The surface this nanobody covers on its target, a DUF4176 domain-containing protein from Bombilactobacillus thymidiniphilus, is made of helices, strands and loops, with aromatic and other nonpolar side chains among charged ones.

Target sequence: MNDTILPIGSIVTLQQSTAVPVMIINRTPLYYEKDKCLGYVDYSSVLYPEGLDGDGQELYYFNQEDIADILFLGYRDAEELEFENNYDDIKATFKYPKLTIPVADSDTNPEN

Starting binder: EVQLVESGGGLVQAGGSLRLSCVASGITIRYNDMAWYRQPPGNERDWVATIEGGLTYYADSVKGRFTVSRDNAKNTLYLQMNSLEPEDTATYYCWDFYFDIWGQGTLVTVSS

In silico complex, binder last:
Amino acid sequence: MNDTILPIGSIVTLQQSTAVPVMIINRTPLYYEKDKCLGYVDYSSVLYPEGLDGDGQELYYFNQEDIADILFLGYRDAEELEFENNYDDIKATFKYPKLTIPVADSDTNPEN
Amino acid sequence: EVQLVESGGGLVQAGGSLRLSCVASGITIRYNDMAWYRQPPGNERDWVATIEGGLTYYADSVKGRFTVSRDNAKNTLYLQMNSLEPEDTATYYCWDFYFDIWGQGTLVTVSS
């Protein structure tokens, strides 16, 4: 169990399926329903090493608690390290809830 | 102090284009989920577009006509609005999800 937001480009396995790694491409993706923001999850990702599939719409969403193993930590420059160091303080200001999987269908895009 | 300031609104004929800017100060927006909303006269504030990292999402009513983008070096969020219609008349607001901060708004009026 890790306690720090992971950088983009990190490769992880998920507790529901440890055989299929994913690569993190965004942090805090928002979930909308009927044009209203309902909340966020920690990560969106693509399958590793496949990348974006088909029409470029197949993202996999998950939270920190869903991670089984960290296979690779993404690149961090000084600005990324500062973001990571401040993330817990930033997260405390969020006005919208963190959603749990499967509320957002962990293998589908958020609605826009 | 953290502040978002929108600009670029004005009067434009239907079919025309405008680019709105939202300049952030007191925060670095590079990592933040951000959105544009609009409030037509006498109506509720409606979601228009969201930017999360390099991914963008749009309300159906503006898809294909509006483009949200971000210039991290200028700490500025943009909304490019093309093929404007009278129904796009509204005060446009910039929103930062991380801090739940709104700008003061910029008025766009689209004449027939």
């Amino acid at each position: 169990m890790n306690d720090t937001i992971l950088p983009i480009g990190s490769i992880v396995t998920l507790q529901q399926s440890t055989a299929v790694p994913v690569m993190i491409i965004n942090r805090t993706p928002l979930y909308y329903e009927k044009d209203k923001c309902l909340g966020y999850v920690d990560y969106s990702s693509v399958l590793y090493p496949e990348g974006l599939d088909g029409d470029g719409q197949e993202l996999y969403y998950f939270n920190q608690e869903d991670i089984a193993d960290i296979l690779f930590l993404g690149y961090r420059d000084a600005e990324e390290l500062e973001f990571e160091n401040n993330y817990d303080d930033i997260k405390a200001t969020f006005k919208y809830p963190k959603l749990t999987i499967p509320v957002a269908d962990s293998d589908t895009n958020p609605e826009n | 102090e953290v502040q978002l300031v929108e600009s670029g609104g004005g009067l434009v004929q239907a079919g025309g284009s405008l680019r709105l800017s939202c300049v952030a100060s007191g925060i670095t927006i590079r990592y933040n989920d951000m959105a544009w909303y609009r409030q037509p006269p006498g109506n509720e504030r409606d979601w228009v577009a969201t930017i999360e990292g390099g991914l963008t999402y749009y309300a159906d009513s503006v898809k294909g006509r509006f483009t949200v983008s971000r210039d991290n070096a200028k700490n500025t969020l943009y909304l490019q609005m093309n093929s404007l219609e009278p129904e796009d008349t509204a005060t446009y607001y910039c929103w930062d999800f991380y801090f739940d901060i709104w700008g003061q708004g910029t008025l766009v009026t689209v004449s027939s």

Every structure and every effect on binding here is a computer prediction, not a measurement. Residues are numbered sequentially along each chain, not by an antibody scheme. Each design mutates the incumbent, the best binder so far.

## Design 1: E52P and L55N

Q: Are E52P and L55N together harmful or helpful to the complex?

A: Very harmful, in the prediction. In the binder's CDR2, Glu52 hydrogen-bonds with target Asn26 and Leu30, while Leu55 only grazes the target. Proline removes a backbone NH and the carboxylate, and asparagine makes position 55 polar. The variant cannot be placed reliably, so its contacts offer no explanation.

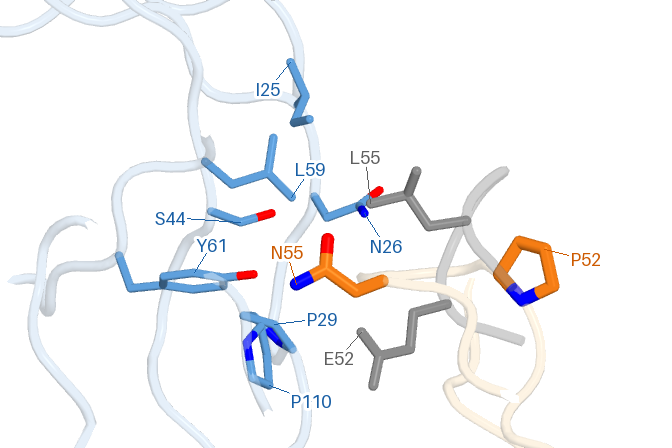
E52P and L55N are laid onto the earlier pose, with old side chains gray, new ones orange, and target residues, including Asn26, Pro29 and Leu59, blue. Throughout, dashed lines are the polar contacts of just the one model drawn; the discussion ignores those that don't recur across predictions.

## Design 2: Y57S

Q: Does the Y57S variant still hold onto the target as well as before?

A: No, it is predicted to hold on far less well. Binder Tyr57, in CDR2, only brushes target Leu59 and Tyr61, yet trading its ring for a small serine leaves no dependable pose. Such light contacts do not explain so large a loss.

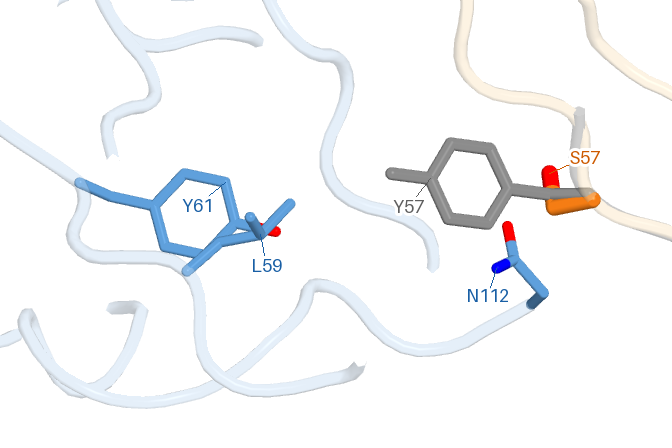
Y57S is laid onto the earlier pose beside target Leu59, Tyr61 and Asn112.

## Design 3: Y57L and F97V

Q: Does the variant with Y57L and F97V outperform the incumbent at binding?

A: No, it is predicted to underperform badly, and its placement is uncertain. Binder Phe97, in CDR3, nestles among target Leu30, Tyr40, Phe94 and Tyr96. Valine may be too small for that space, but the binder also loses its Tyr57 ring.

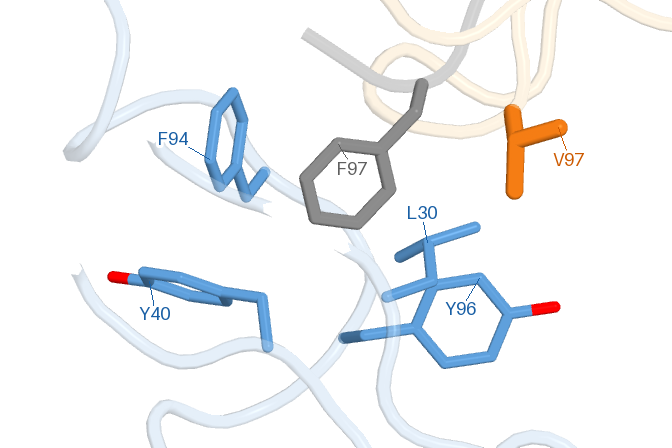
F97V is shown with target Leu30, Tyr40, Phe94 and Tyr96.

## Design 4: E52M and A59H

Q: What happens to affinity when E52M and A59H enter the binder's CDR2?

A: Predicted affinity falls steeply. Methionine cannot reproduce the hydrogen bond from binder Glu52 to the backbone of target Leu30, while binder Ala59 has no steady contact to lose. Without a trustworthy new pose, the cause stays open.

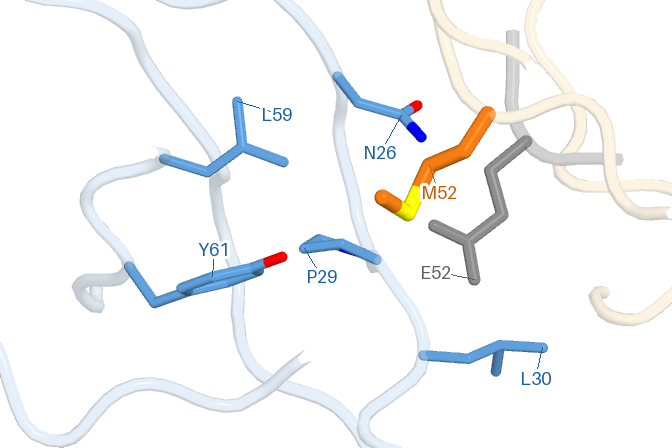
E52M appears near target Asn26, Pro29 and Leu30.

## Design 5: R30L and F97M

Q: Should the variant with R30L and F97M bind worse than the incumbent?

A: Yes, it is expected to bind far worse, with no clear pose. Leucine cannot keep the salt bridge from binder Arg30, in CDR1, to target Glu79, and flexible methionine replaces the flat ring of binder Phe97. Either loss could matter.

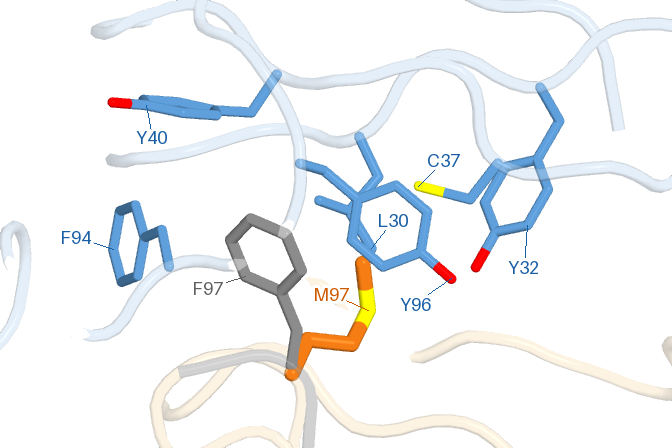
F97M is laid onto the earlier pose among target Leu30, Tyr40, Phe94 and Tyr96.

## Design 6: E52D and D100N

Q: Would dropping the variant with E52D and D100N mean missing a better binder?

A: No, predicted binding declines sharply. Aspartate keeps the charge of binder Glu52 with less reach, while asparagine neutralizes Asp100, a CDR3 residue lying against target Lys95. Polar contacts may suffer, but the pose is too uncertain to tell.

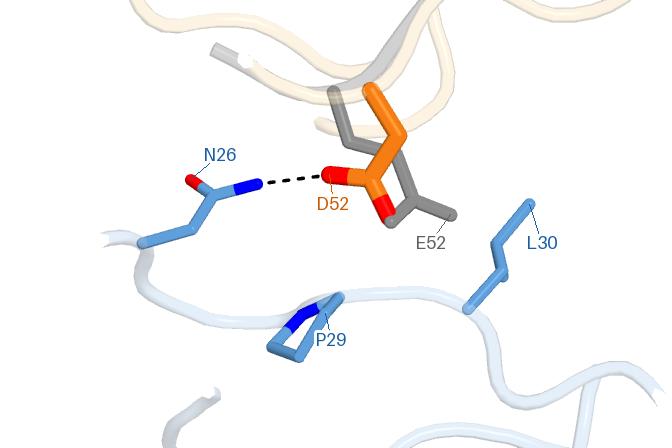
E52D is drawn with target Asn26, Pro29 and Leu30.

## Design 7: Y31P and D33G

Q: Do Y31P and D33G harm or help the complex?

A: They greatly harm the modelled complex. In CDR1, binder Tyr31 rests against the target's helical Glu79, Glu80 and Phe83, and binder Asp33 hydrogen-bonds to target Thr28. Rigid proline and flexible glycine replace both side chains and might reshape the loop. No reliable pose emerges.

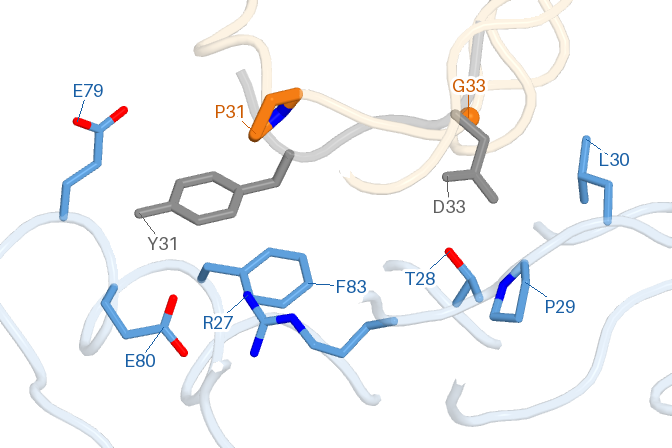
Y31P and D33G are laid onto the earlier pose near target Thr28, Glu79, Glu80 and Phe83.

## Design 8: E52Y and Y98R

Q: With E52Y and Y98R, does the binder hold on as well as before?

A: No, its computed hold is far weaker and its position unclear. Binder Tyr98, in CDR3, lies against target Thr28, Phe83, Ile90 and Phe94. Arginine brings charge to this largely nonpolar patch, while tyrosine adds bulk at binder position 52. This design cannot separate the effects.

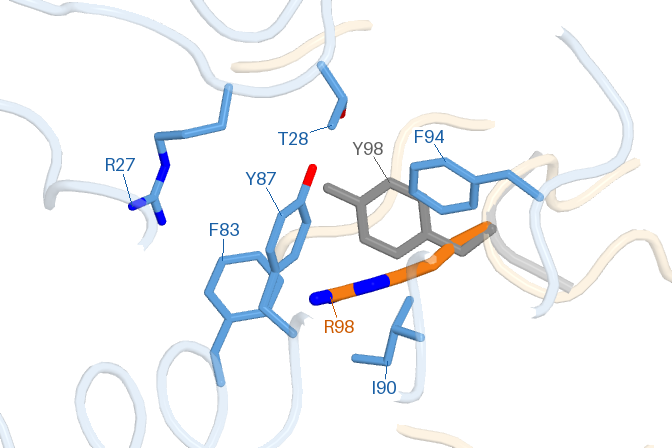
Y98R is laid onto the earlier pose beside target Thr28, Phe83, Ile90 and Phe94.

## Design 9: E52Q

Q: Does the E52Q variant outperform the incumbent?

A: No, its predicted binding is far poorer, with no settled pose. Glutamine is close in size to binder Glu52 but neutral, and might pair less well with the backbone of target Leu30. The starting binder seems sensitive to even modest change here.

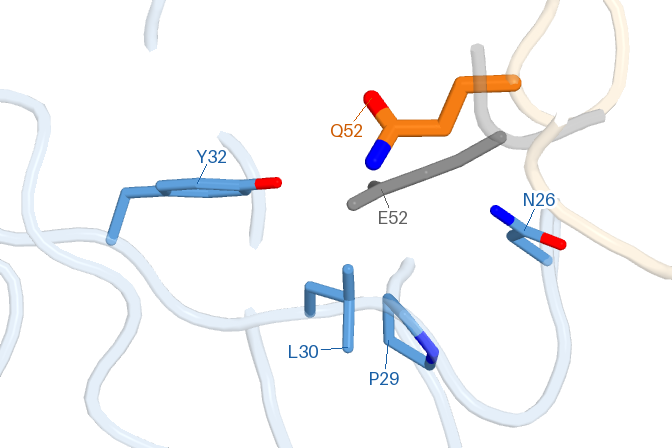
E52Q is shown beside target Asn26, Pro29, Leu30 and Tyr32.

## Design 10: Y98R

Q: What happens to affinity when Y98R is introduced alone?

A: Computed affinity drops sharply, so this mutation needs no partner to do damage. No dependable pose results, but target Phe83, Ile90 and Phe94 probably suit an aromatic ring much better than a charged group that prefers water.

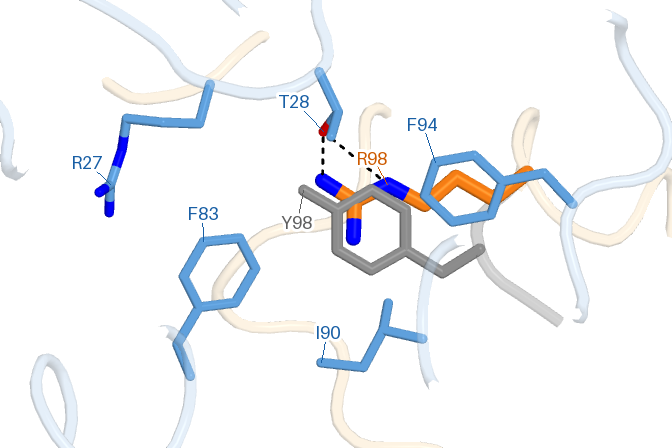
Y98R appears with target Thr28, Phe83, Ile90 and Phe94.

## Design 11: Y58S and Y98F

Q: Should the variant with Y58S and Y98F bind worse than the incumbent?

A: No, it is predicted to bind better, and it becomes the incumbent. Binder Phe98 gives up tyrosine's hydrogen bond to target Thr28 but keeps the ring's packing and the backbone hydrogen bond to target Thr93, so the hydroxyl looks dispensable. In CDR2, Ser58 gains a backbone hydrogen bond to target Asn112, where Tyr58 has no steady contact. Either mutation could supply the gain.

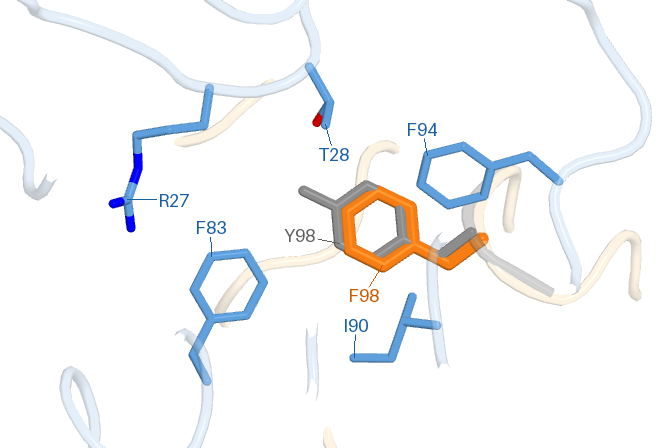
Y98F is drawn among target Thr28, Phe83, Ile90 and Phe94.

## Design 12: N32D and D33S

Q: Would leaving out the variant with N32D and D33S mean missing a better binder?

A: Yes, its modelled binding is better, and both CDR1 mutations carry forward. Binder position 32 has no steady contact before or after. Binder Ser33 still touches target Leu30 but loses aspartate's contacts with target Thr28, which binder Phe97 now reaches. The smaller, neutral serine may let the ring settle closer, though neither mutation is tested alone.

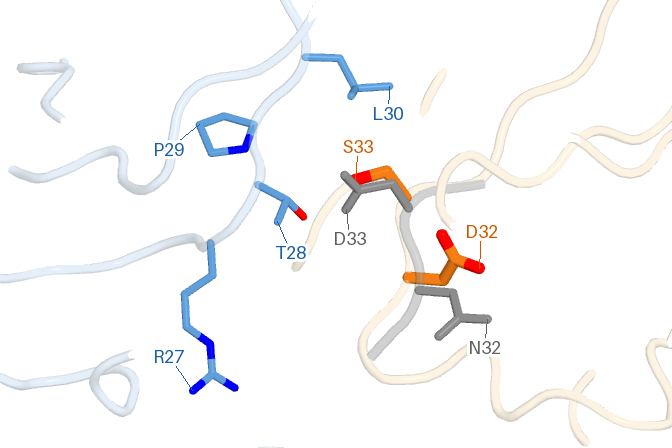
D33S and N32D are shown with target Arg27, Thr28, Pro29 and Leu30.

## Design 13: A35P and F99N

Q: Are A35P and F99N harmful or helpful to the complex?

A: They are predicted to be very harmful, leaving the pose unresolved. Binder Ala35, in CDR1, skims target Tyr32, and Phe99, in CDR3, leans on target Thr93. These modest contacts explain little, though proline might distort the binder's backbone.

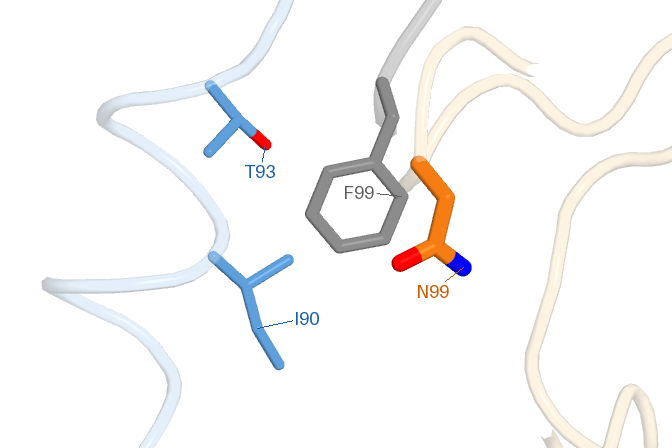
F99N appears beside target Ile90 and Thr93.

## Design 14: T50D and F97R

Q: Does the variant with T50D and F97R hold on as well as the incumbent?

A: No, it is expected to hold on far less well. Binder Thr50, in CDR2, hydrogen-bonds to target Tyr32, and binder Phe97 sits in a mostly aromatic pocket. Charges at these closely packed sites are plausibly costly, though no firm pose confirms it.

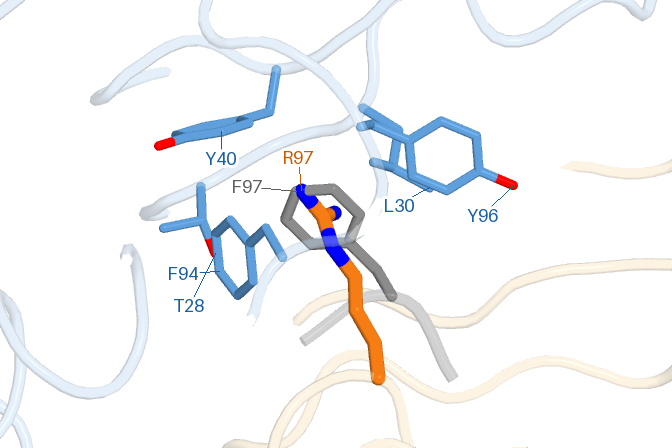
F97R is shown among target Thr28, Leu30, Tyr40, Phe94 and Tyr96.

## Design 15: E52P

Q: Does the E52P variant outperform the incumbent at binding?

A: Yes, it outperforms in the prediction and becomes the incumbent. Binder Pro52 gives up glutamate's hydrogen bonds and fits against target Asn26 and Pro29. Binder Tyr37, in the framework, takes over from Thr50 in hydrogen-bonding to target Tyr32. Binder Tyr31 gains packing against target Glu80, while binder Phe99 leaves target Thr93.

Proline may hold CDR2 in a shape that suits this background. In design 1, the same mutation comes with L55N and without the four mutations adopted since.

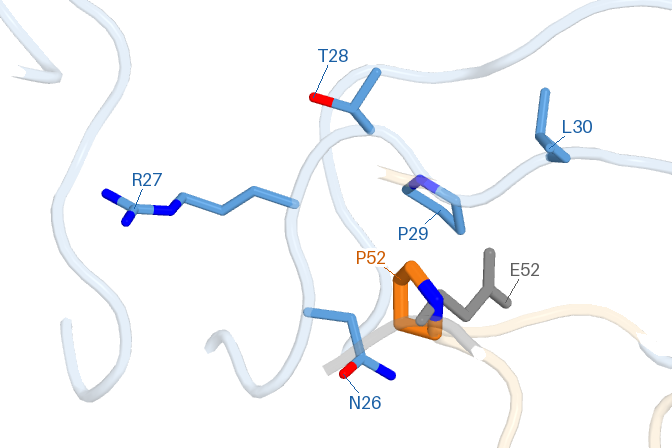
E52P is drawn with target Asn26, Thr28, Pro29 and Leu30.

## Design 16: Y57N and F97D

Q: What happens to affinity when Y57N and F97D are introduced?

A: Predicted affinity falls a long way, and no reliable pose remains. In the incumbent, Tyr57 lies against target Tyr32 and Pro110, and binder Phe97 fills its pocket. Small polar replacements probably forfeit both rings' packing, and aspartate brings charge to a nonpolar site.

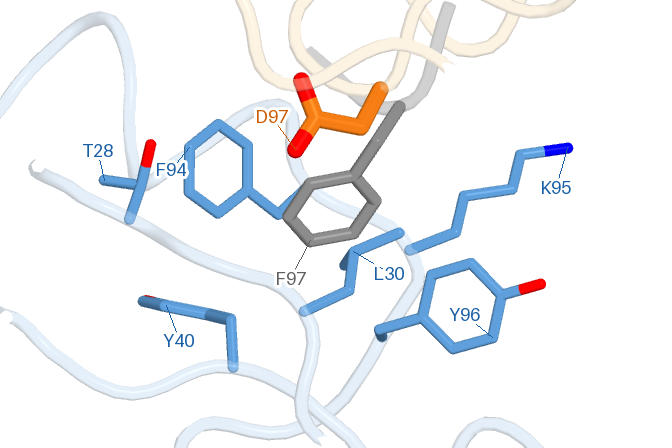
F97D appears with target Leu30, Tyr40, Phe94, Lys95 and Tyr96.

## Design 17: L55N

Q: Should the L55N variant bind worse than the incumbent?

A: No, predicted binding is about the same, so the incumbent stays. Binder Leu55 has no steady contact, whereas Asn55 touches target Tyr31 and hydrogen-bonds to the backbone of target Tyr32. The backbone of binder Gly54 also bonds to target Tyr61. These additions bring no clear gain. Since Pro52 and Asn55 are tolerated together here, their result in design 1 appears to depend on the surrounding sequence.

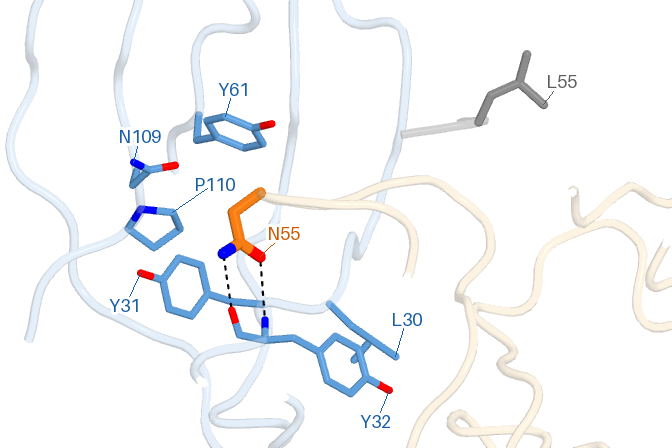
L55N is shown near target Tyr31, Tyr32 and Tyr61, with the old binder laid onto the new pose.

## What the predictions favor

The best design overall is design 15, which carries N32D, D33S, E52P, Y58S and Y98F. It is predicted to bind far better than the start, with a confidently modelled interface.

Final binder: EVQLVESGGGLVQAGGSLRLSCVASGITIRYDSMAWYRQPPGNERDWVATIPGGLTYSADSVKGRFTVSRDNAKNTLYLQMNSLEPEDTATYYCWDFFFDIWGQGTLVTVSS

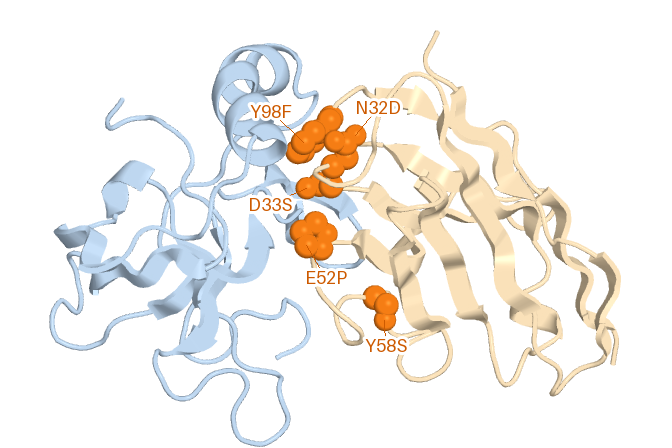
The whole final complex shows the target in pale blue, the binder in pale orange, and side chains that differ from the start as orange spheres.

The predictions favor two aromatic rings in CDR3: binder Phe97 against target Thr28, Leu30, Tyr40, Phe94 and Tyr96, and binder Phe98 against target Thr28, Phe83, Ile90 and Phe94. Binder Trp95 adds contact with target Tyr96, binder Tyr31 covers the helix around target Glu80, and binder Tyr37, Trp47, Thr50 and Tyr57 surround target Tyr32.

Along target Asn26 to Leu30, the best design uses compact, uncharged residues, Ser33 and Pro52, although proline's benefit is seen only with the other mutations present. Charges fit where they have partners, as in the salt bridges from binder Arg30 to target Glu79 and from binder Asp100 to target Lys95.

The clearest things to avoid in the binder are arginine at 98, serine at 57 and, in the starting sequence, glutamine at 52. Replacing Phe97 or putting proline at 31 or 35 also looks risky, though each is tried only alongside another mutation. Overall, the predictions favor keeping aromatic side chains against this target's nonpolar patches and keeping charge out of them.